# Side-chain recognition between a minibinder and ADP-ribose pyrophosphatase

The target, ADP-ribose pyrophosphatase from Gammaproteobacteria: MIGVGGLLFNRQNQVLLIKRNKPPSQGLWSVPGGKLEAGEGLTECCRREIREETGLDVNVLSLIAVVERRVENFHYVIVDFLVELRDECANTPCAASDVTEARWINLENLENYPLAAGLSEIIRRTAVRRNEGLLAPEDSATDFILPMDR

The starting design, a 94-residue minibinder: MKHYFYVEGFSEEQQEVVYRILRELAREIKEGKGDFSEIIKKYLKELEEAVDWSPSQREIVRIVFLAQLEQIARRYRRYFGGDEDLEEAFERLR

Computed backbone of the complex, before any changes:
């Protein structure tokens, strides 16, 4: 089973988290995302799930992590992307679908949330690299993937 | 060297192979010399053969390849206006 998630940060460097209302990890907080559907591309899935769960529209920027999770008899390969709001003024999440809450969370408060396994490290690593300008050069095909060495 | 993404559960050697092959794929697609379907098949085969992947790792590495190919194709569209053969080759790999 392939899952897709999106790490979405706002201008205040808060990350968007959702509270799951469905197994696996029901009641835990995670990044928005869901199961890849047949005939669907990975970035298409990312945008669709975020909109379904939060009402927010995003652009997909870059691949962050591919992780494998075996929980509650579920087996996922999860593809996580860095995403950005299409419109920073359209930034109020509305929890929907299989999500009971959606919140902008300060990174300093992450430990106060029961997060899905390994997610805190992924979020913190991504925030550092984003702040350094390393994860969002969508127009720099030569720099982001090419050229690799000089 | 900075790595923009990682694959959990892969050794450092396995991850370096993945990064190298994806860089070479992106470079060759950007150059646009040749049949994109052939280029994609060549690098997927090279990736699948570069390491003695476990069965689950082979599935994961294919997912990684698809994820990055999608990003490469998107950047190609922005820089060069797209290409039907690249889109079709990606669709077939899916």
């Amino acid at each position: 089973m392939i899952g897709v998630g999106g790490l979405l940060f706002n201008r205040q460097n808060q990350v968007l988290l959702i509270k799951r209302n469905k197994p696996p990890s029901q009641g835990l907080w995670s990044v928005p995302g869901g199961k890849l559907e047949a005939g669907e591309g990975l970035t298409e899935c990312c945008r669709r799930e975020i909109r379904e769960e939060t009402g927010l529209d995003v652009n997909v920027l870059s691949l962050i992590a591919v992780v494998e999770r075996r929980v509650e008899n579920f087996h996922y390969v999860i593809v996580d992307f860095l995403v950005e709001l299409r419109d920073e003024c359209a930034n109020t999440p509305c929890a929907a679908s299989d999500v009971t809450e959606a919140r902008w969370i300060n990174l300093e408060n992450l430990e106060n949330y029961p997060l899905a396994a390994g997610l805190s490290e992924i979020i913190r690593r991504t925030a550092v690299r984003r702040n350094e300008g390393l994860l969002a050069p969508e127009d720099s095909a030569t720099d982001f993937i090419l050229p690799m060495d000089r | 060297m900075k790595h923009y993404f990682y694959v959990e559960g892969f050794s450092e050697e396995q991850q370096e192979v993945v990064y190298r092959i994806l860089r070479e794929l992106a470079r060759e697609i950007k150059e646009g010399k040749g049949d994109f379907s052939e280029i994609i098949k060549k690098y997927l085969k090279e990736l699948e053969e570069a390491v003695d992947w476990s069965p689950s790792q082979r599935e994961i590495v294919r997912i990684v390849f698809l994820a990055q190919l999608e990003q490469i194709a998107r950047r190609y569209r922005r820089y060069f206006g797209g290409d039907e053969d690249l889109e079709e080759a990606f669709e077939r790999l899916r």

The site centred on a largely hydrophobic face of the target's sheet, including L63, I64, V66 and V77, bordered by a helix bearing L42 and T43 and by the C-terminal loop. The binder's N-terminal segment ran alongside one strand, its third helix lay across the sheet, and its first helix met the loop.

All structures and binding outcomes here were computed rather than measured. Each variant was made from the baseline, the best design up to that point, and compared with it.

## 1. M1Q and E70S

This variant had far lower predicted target affinity than the baseline. Binder E70 had hydrogen-bonded to the backbone of target L42 and T43 and to the T43 side chain. Serine kept no steady contact, and the binder shifted, while Q1 only grazed target R129. The lost hydrogen bonds were the likelier cause, although the substitutions were not separated.

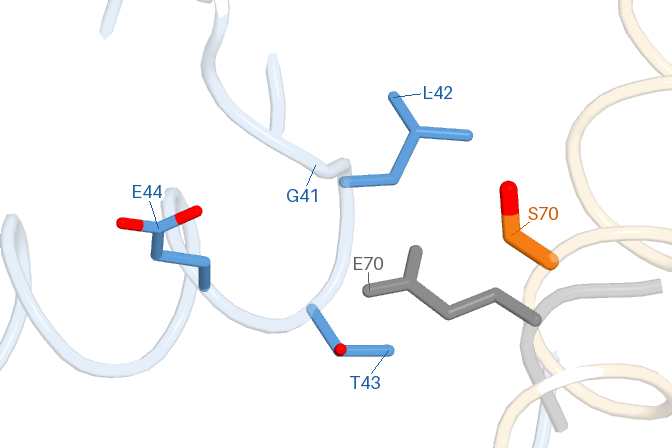
E70S near target G41, L42, T43 and E44, with the old side chain gray, the new one orange and target residues blue. The close-ups each come from a single predicted structure, whose polar contacts are dashed; the text goes by what most predictions agree on, which may be fewer bonds.

## 2. R94E

Against the baseline, R94E likely lost on binding. The binder's terminal arginine had rested against target G39, whereas glutamate found no lasting partner, and several contacts with target L134 and I145 lapsed. Repulsion from nearby target E40 may have contributed.

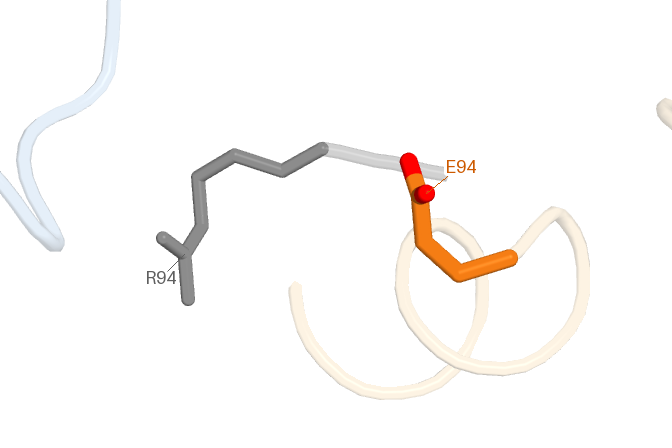
R94E, with the old binder laid onto the new pose and no target residue close enough to be drawn.

## 3. A67I

A67I produced much weaker predicted binding. Binder A67 had fitted against target L63. Isoleucine reached target L42 and V79 instead, the binder moved, and its E70 lost the hydrogen bond to the L42 backbone. The branched side chain was probably too bulky for this seat.

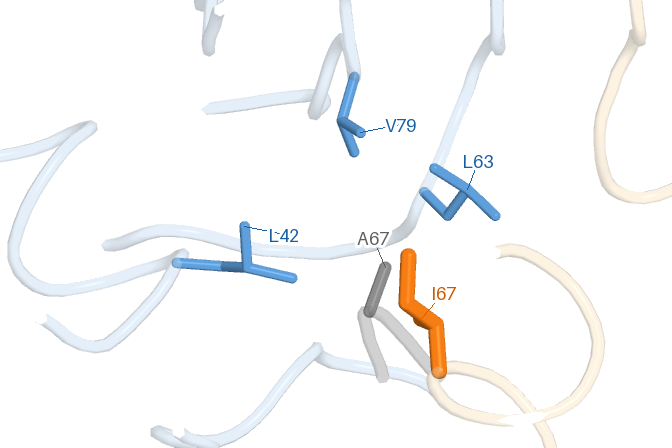
A67I with target L42, L63 and V79.

## 4. E8Y and A67P

Predicted affinity was far lower for this variant, which could not be placed reliably on the target. Tyrosine could not reproduce the salt bridge from binder E8 to target R69, and proline risked distorting the third helix where it met target L63. Either could have been responsible.

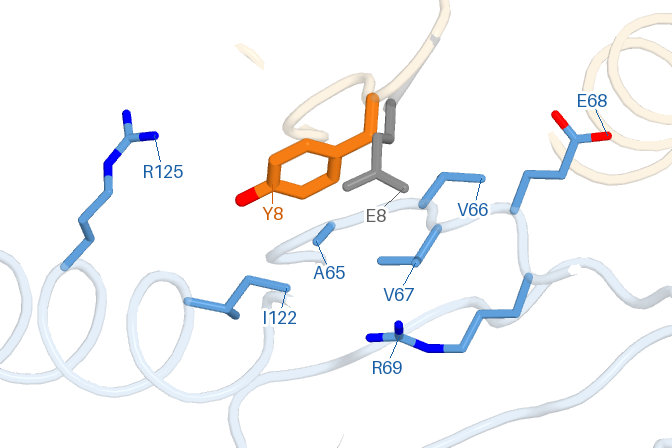
E8Y with target V66, V67, E68 and R69 among the surrounding residues.

## 5. E8L

E8L likely lost heavily to the baseline on binding, and its placement was also uncertain. Binder E8 had paired its backbone with target V66 and lain against V67. Leucine could in principle do both, but, like tyrosine, offered no charge to target R69, which suggested that the salt bridge mattered.

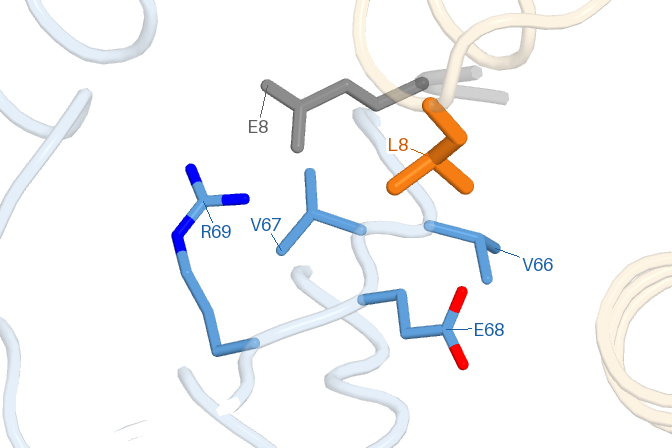
E8L laid onto the earlier design's pose, beside target V66, V67, E68 and R69.

## 6. F5S and Q71K

Together these gave much weaker predicted binding, with no dependable model of the complex. Serine removed the binder ring that had covered target L63 and I64. Lysine put a charge near the same hydrophobic patch, where binder Q71 had hydrogen-bonded to the target L61 backbone. Their shares of the loss were unresolved.

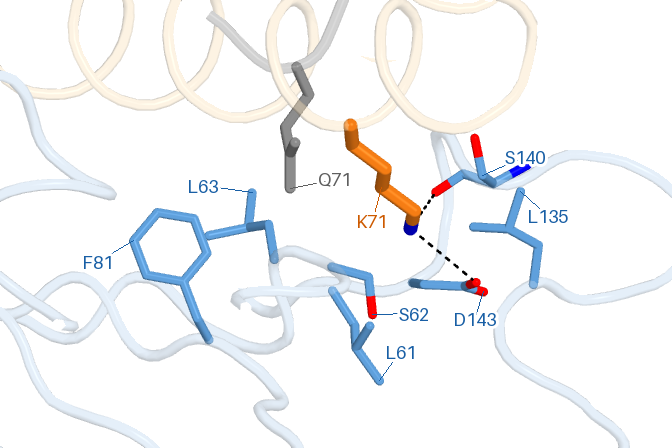
Q71K with target L61, S62, L63 and F81 among its neighbours.

## 7. R23E and A26P

This variant's predicted affinity fell far below the baseline's, and no trustworthy binding position emerged. Binder R23 had only brushed target I145 and L146, while A26 had sat against I145. Proline may have disrupted the first helix, though the charge reversal could not be excluded.

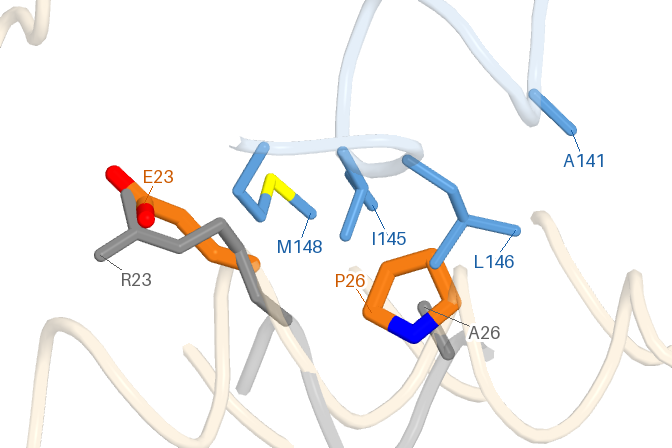
R23E and A26P laid onto the earlier design's pose, near target A141, I145, L146 and M148.

## 8. R27I

R27I likely tied with the baseline on binding and was not retained. Binder R27 had made marginal contact with target L146, and isoleucine made none that persisted. The position apparently contributed little.

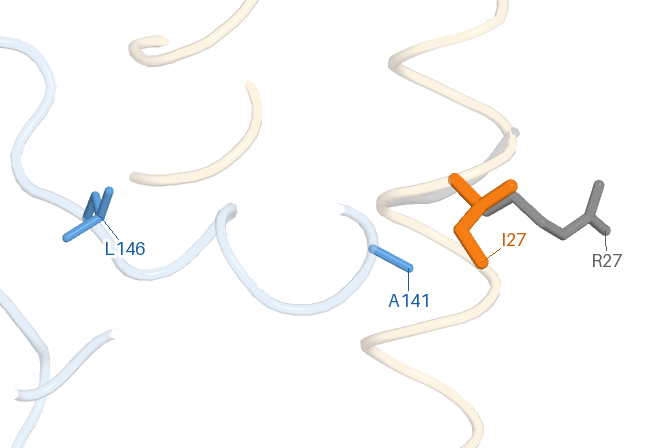
R27I near target A141 and L146.

## 9. R74Q

R74Q produced tighter predicted binding and became the baseline. Binder R74 had merely skimmed target V60 and E138. The shorter, neutral glutamine hydrogen-bonded to target T43, and binder L22 gained contact with target F144. An amide within reach of a polar partner plausibly served better than a loosely placed charge.

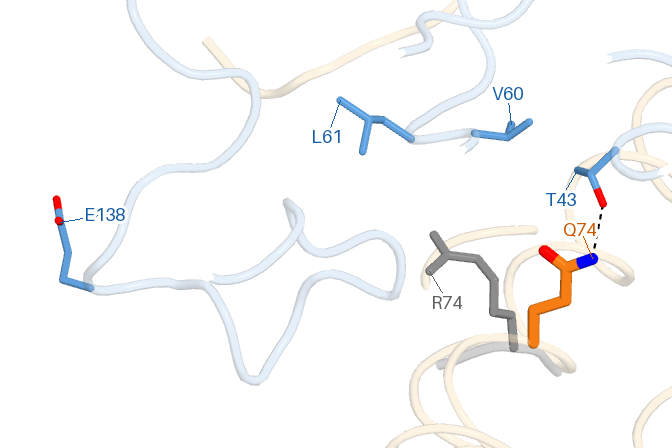
R74Q with target T43, V60, L61 and E138.

## 10. E70P

Variant E70P had far lower predicted affinity. Binder E70's hydrogen bonds to the target L42 and T43 backbone disappeared, proline made no stable contact, and the binder shifted. Besides lacking a carboxylate, proline may have strained the helix.

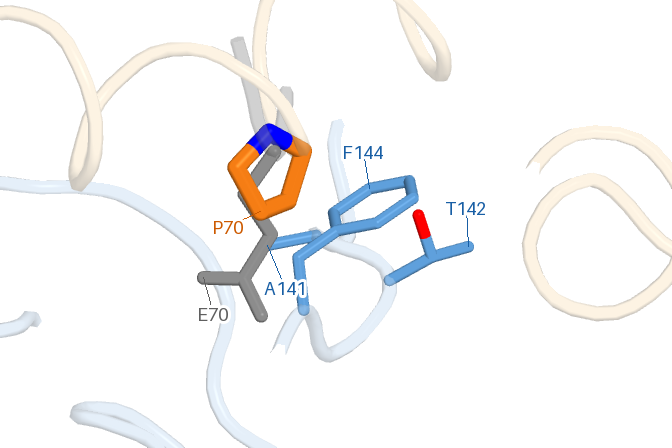
E70P, with the old binder laid onto the new pose and target A141, T142 and F144 drawn.

## 11. E70Y

Against the baseline, E70Y likely lost by a wide margin. Tyrosine still lay against target G41 and L42 but formed none of glutamate's hydrogen bonds. A carboxylate suits the exposed backbone NH groups at the start of a helix, and surface contact seemed a poor replacement.

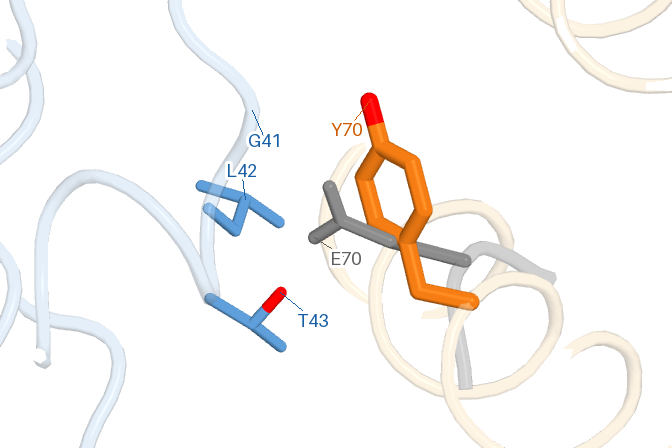
E70Y with target G41, L42 and T43.

## 12. S56R and Q68E

The pair gave tighter predicted binding, and both were carried forward. Binder S56 had lacked a steady partner, whereas arginine formed a salt bridge with target E68 and a hydrogen bond with target H75, despite the like charge of target R70 nearby. At binder position 68, glutamate gave up contact with target F144 and scarcely reached L63. The contacts pointed to the arginine, but neither substitution was tested alone.

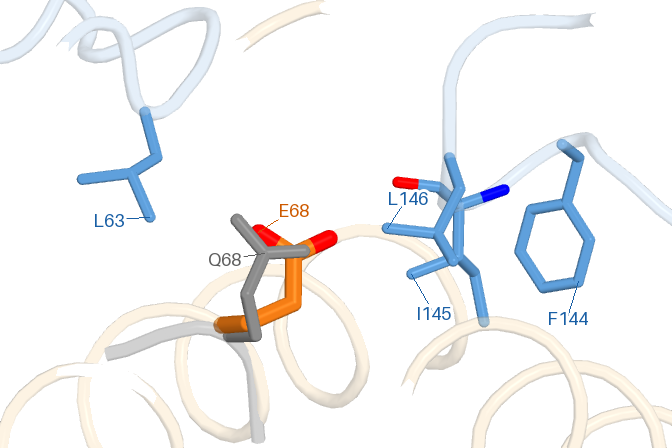
Q68E with target L63, F144, I145 and L146.

## 13. K30I

Variant K30I had predicted affinity similar to the baseline's and was set aside. Binder K30 had leaned on target F144, and isoleucine leaned on I145 instead. One nonpolar contact with the loop appeared to be worth about as much as another.

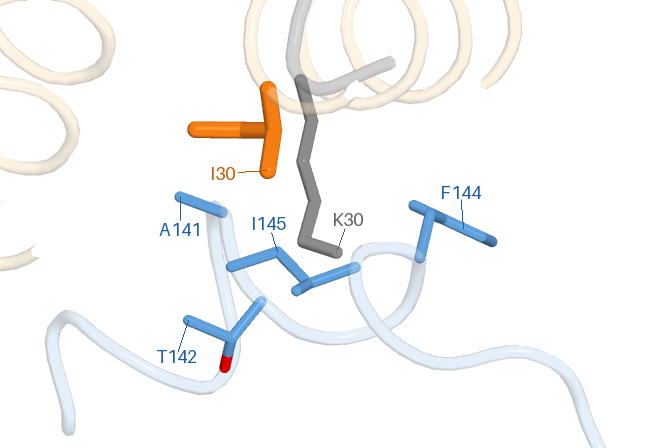
K30I near target A141, T142, F144 and I145.

## 14. F5M

F5M likely lost heavily on binding. Binder F5 had covered target L63 and I64, but methionine only glanced off V66. The binder slid along the strand, its Y4 now pairing with target V66 and its Y6 with target E68. The ring probably helped to fix the register of this pairing.

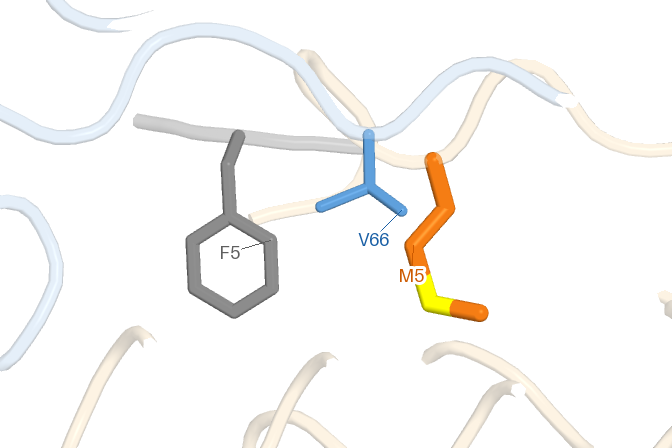
F5M, with the old binder laid onto the new pose, beside target V66.

## 15. I63M

I63M produced much weaker predicted binding. Methionine kept binder I63's contacts with target I2 and V77 and added V79, yet binder A67 parted from target L63 and binder Q71 from target S62. The longer side chain may have unseated the rest of the helix.

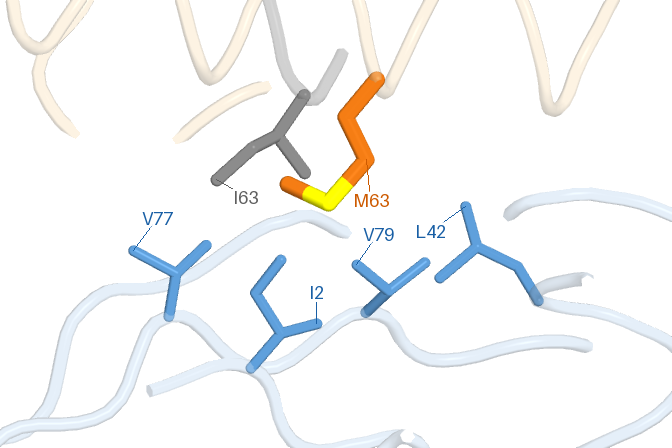
I63M with target I2, L42, V77 and V79.

## 16. F5L

Predicted affinity for F5L was far below the baseline's. Leucine held no lasting contact with target L63 or I64, and neighbouring binder residues lost their hold on target R125, R129 and L134. As with methionine, hydrophobicity seemed insufficient without the broad, flat ring.

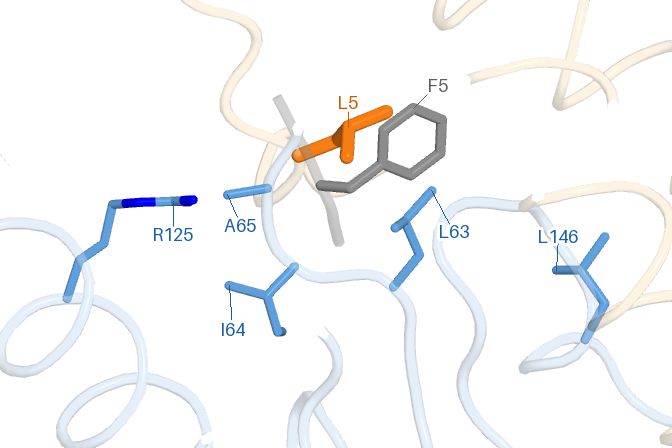
F5L with target L63, I64, A65, R125 and L146.

## 17. E70Q and Y76F

This pair likely lost to the baseline by a large margin. Binder Q70 kept the hydrogen bond to the target L42 backbone but not that to T43, and the binder shifted. Binder Y76's faint contact with target F144 also vanished. Y76F could have contributed, but the result agreed with every other replacement of E70 in suggesting a need for the carboxylate.

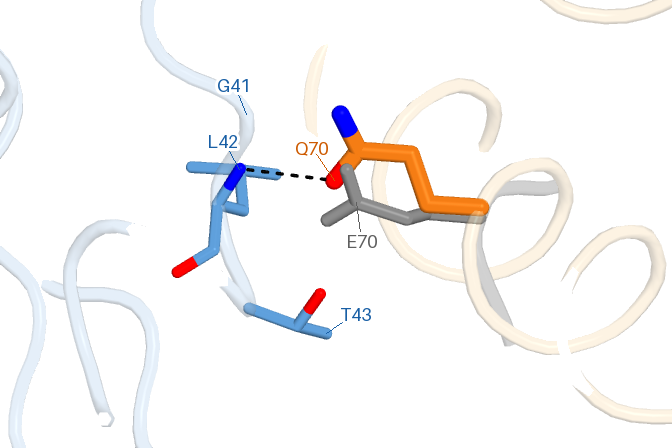
E70Q with target G41, L42 and T43.

## 18. E68N and Q71L

These substitutions produced tighter predicted binding, and both were kept. Binder E68 had hardly reached target L63, while asparagine settled against target I145. Binder L71 preserved glutamine's contacts with target S62 and F81 and added L63, and binder A67 now met F81 too. Better nonpolar packing and the removal of a charge beside it were both plausible causes.

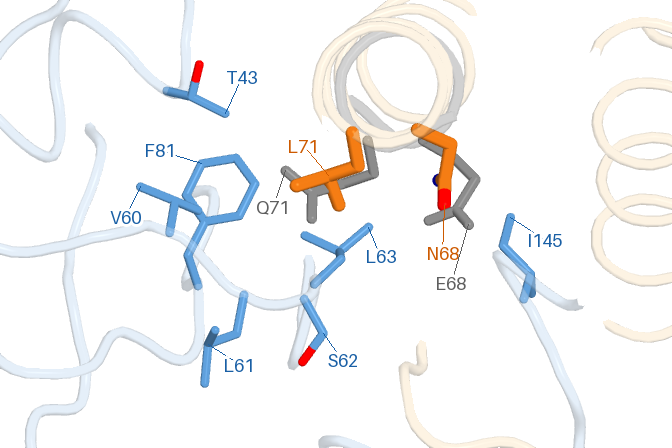
Q71L and E68N with target S62, L63, F81 and I145 among the surrounding residues.

## What the target wants from a binder

The best design carried S56R, Q68N, Q71L and R74Q, and was predicted to bind far better than the start, with a confidently modelled interface.

Its sequence: MKHYFYVEGFSEEQQEVVYRILRELAREIKEGKGDFSEIIKKYLKELEEAVDWSPRQREIVRIVFLANLELIAQRYRRYFGGDEDLEEAFERLR

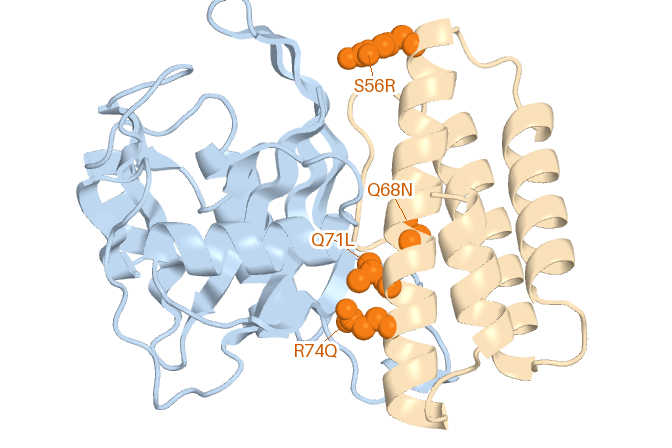
The whole final complex, with the target pale blue, the binder pale orange and side chains that differ from the start as orange spheres.

The predictions favored an extended binder segment pairing its backbone with target I64 and V66, with phenylalanine at binder position 5 over target L63 and I64, and glutamate at 8 opposite target R69. On the third helix, they favored glutamate at 70 against the backbone of target L42 and T43, isoleucine at 63 against target I2 and V77, and a small alanine at 67 against target L63.

Around this core, the models favored a neutral amide at binder position 74, which in the final complex hydrogen-bonded to the target V60 backbone. Arginine at 56 facing target E68, asparagine at 68 beside target I145 and leucine at 71 over target L63 and F81 were also favored, though each was supported only as part of a pair. Binder positions 27 and 30 tolerated isoleucine without predicted gain.

The predictions argued against giving up the ring at binder position 5 or the carboxylates at 8 and 70, adding bulk at 67 or length at 63, and reversing the charge at 94. Every variant with a new helical proline also fared badly, although none separated backbone strain from other losses.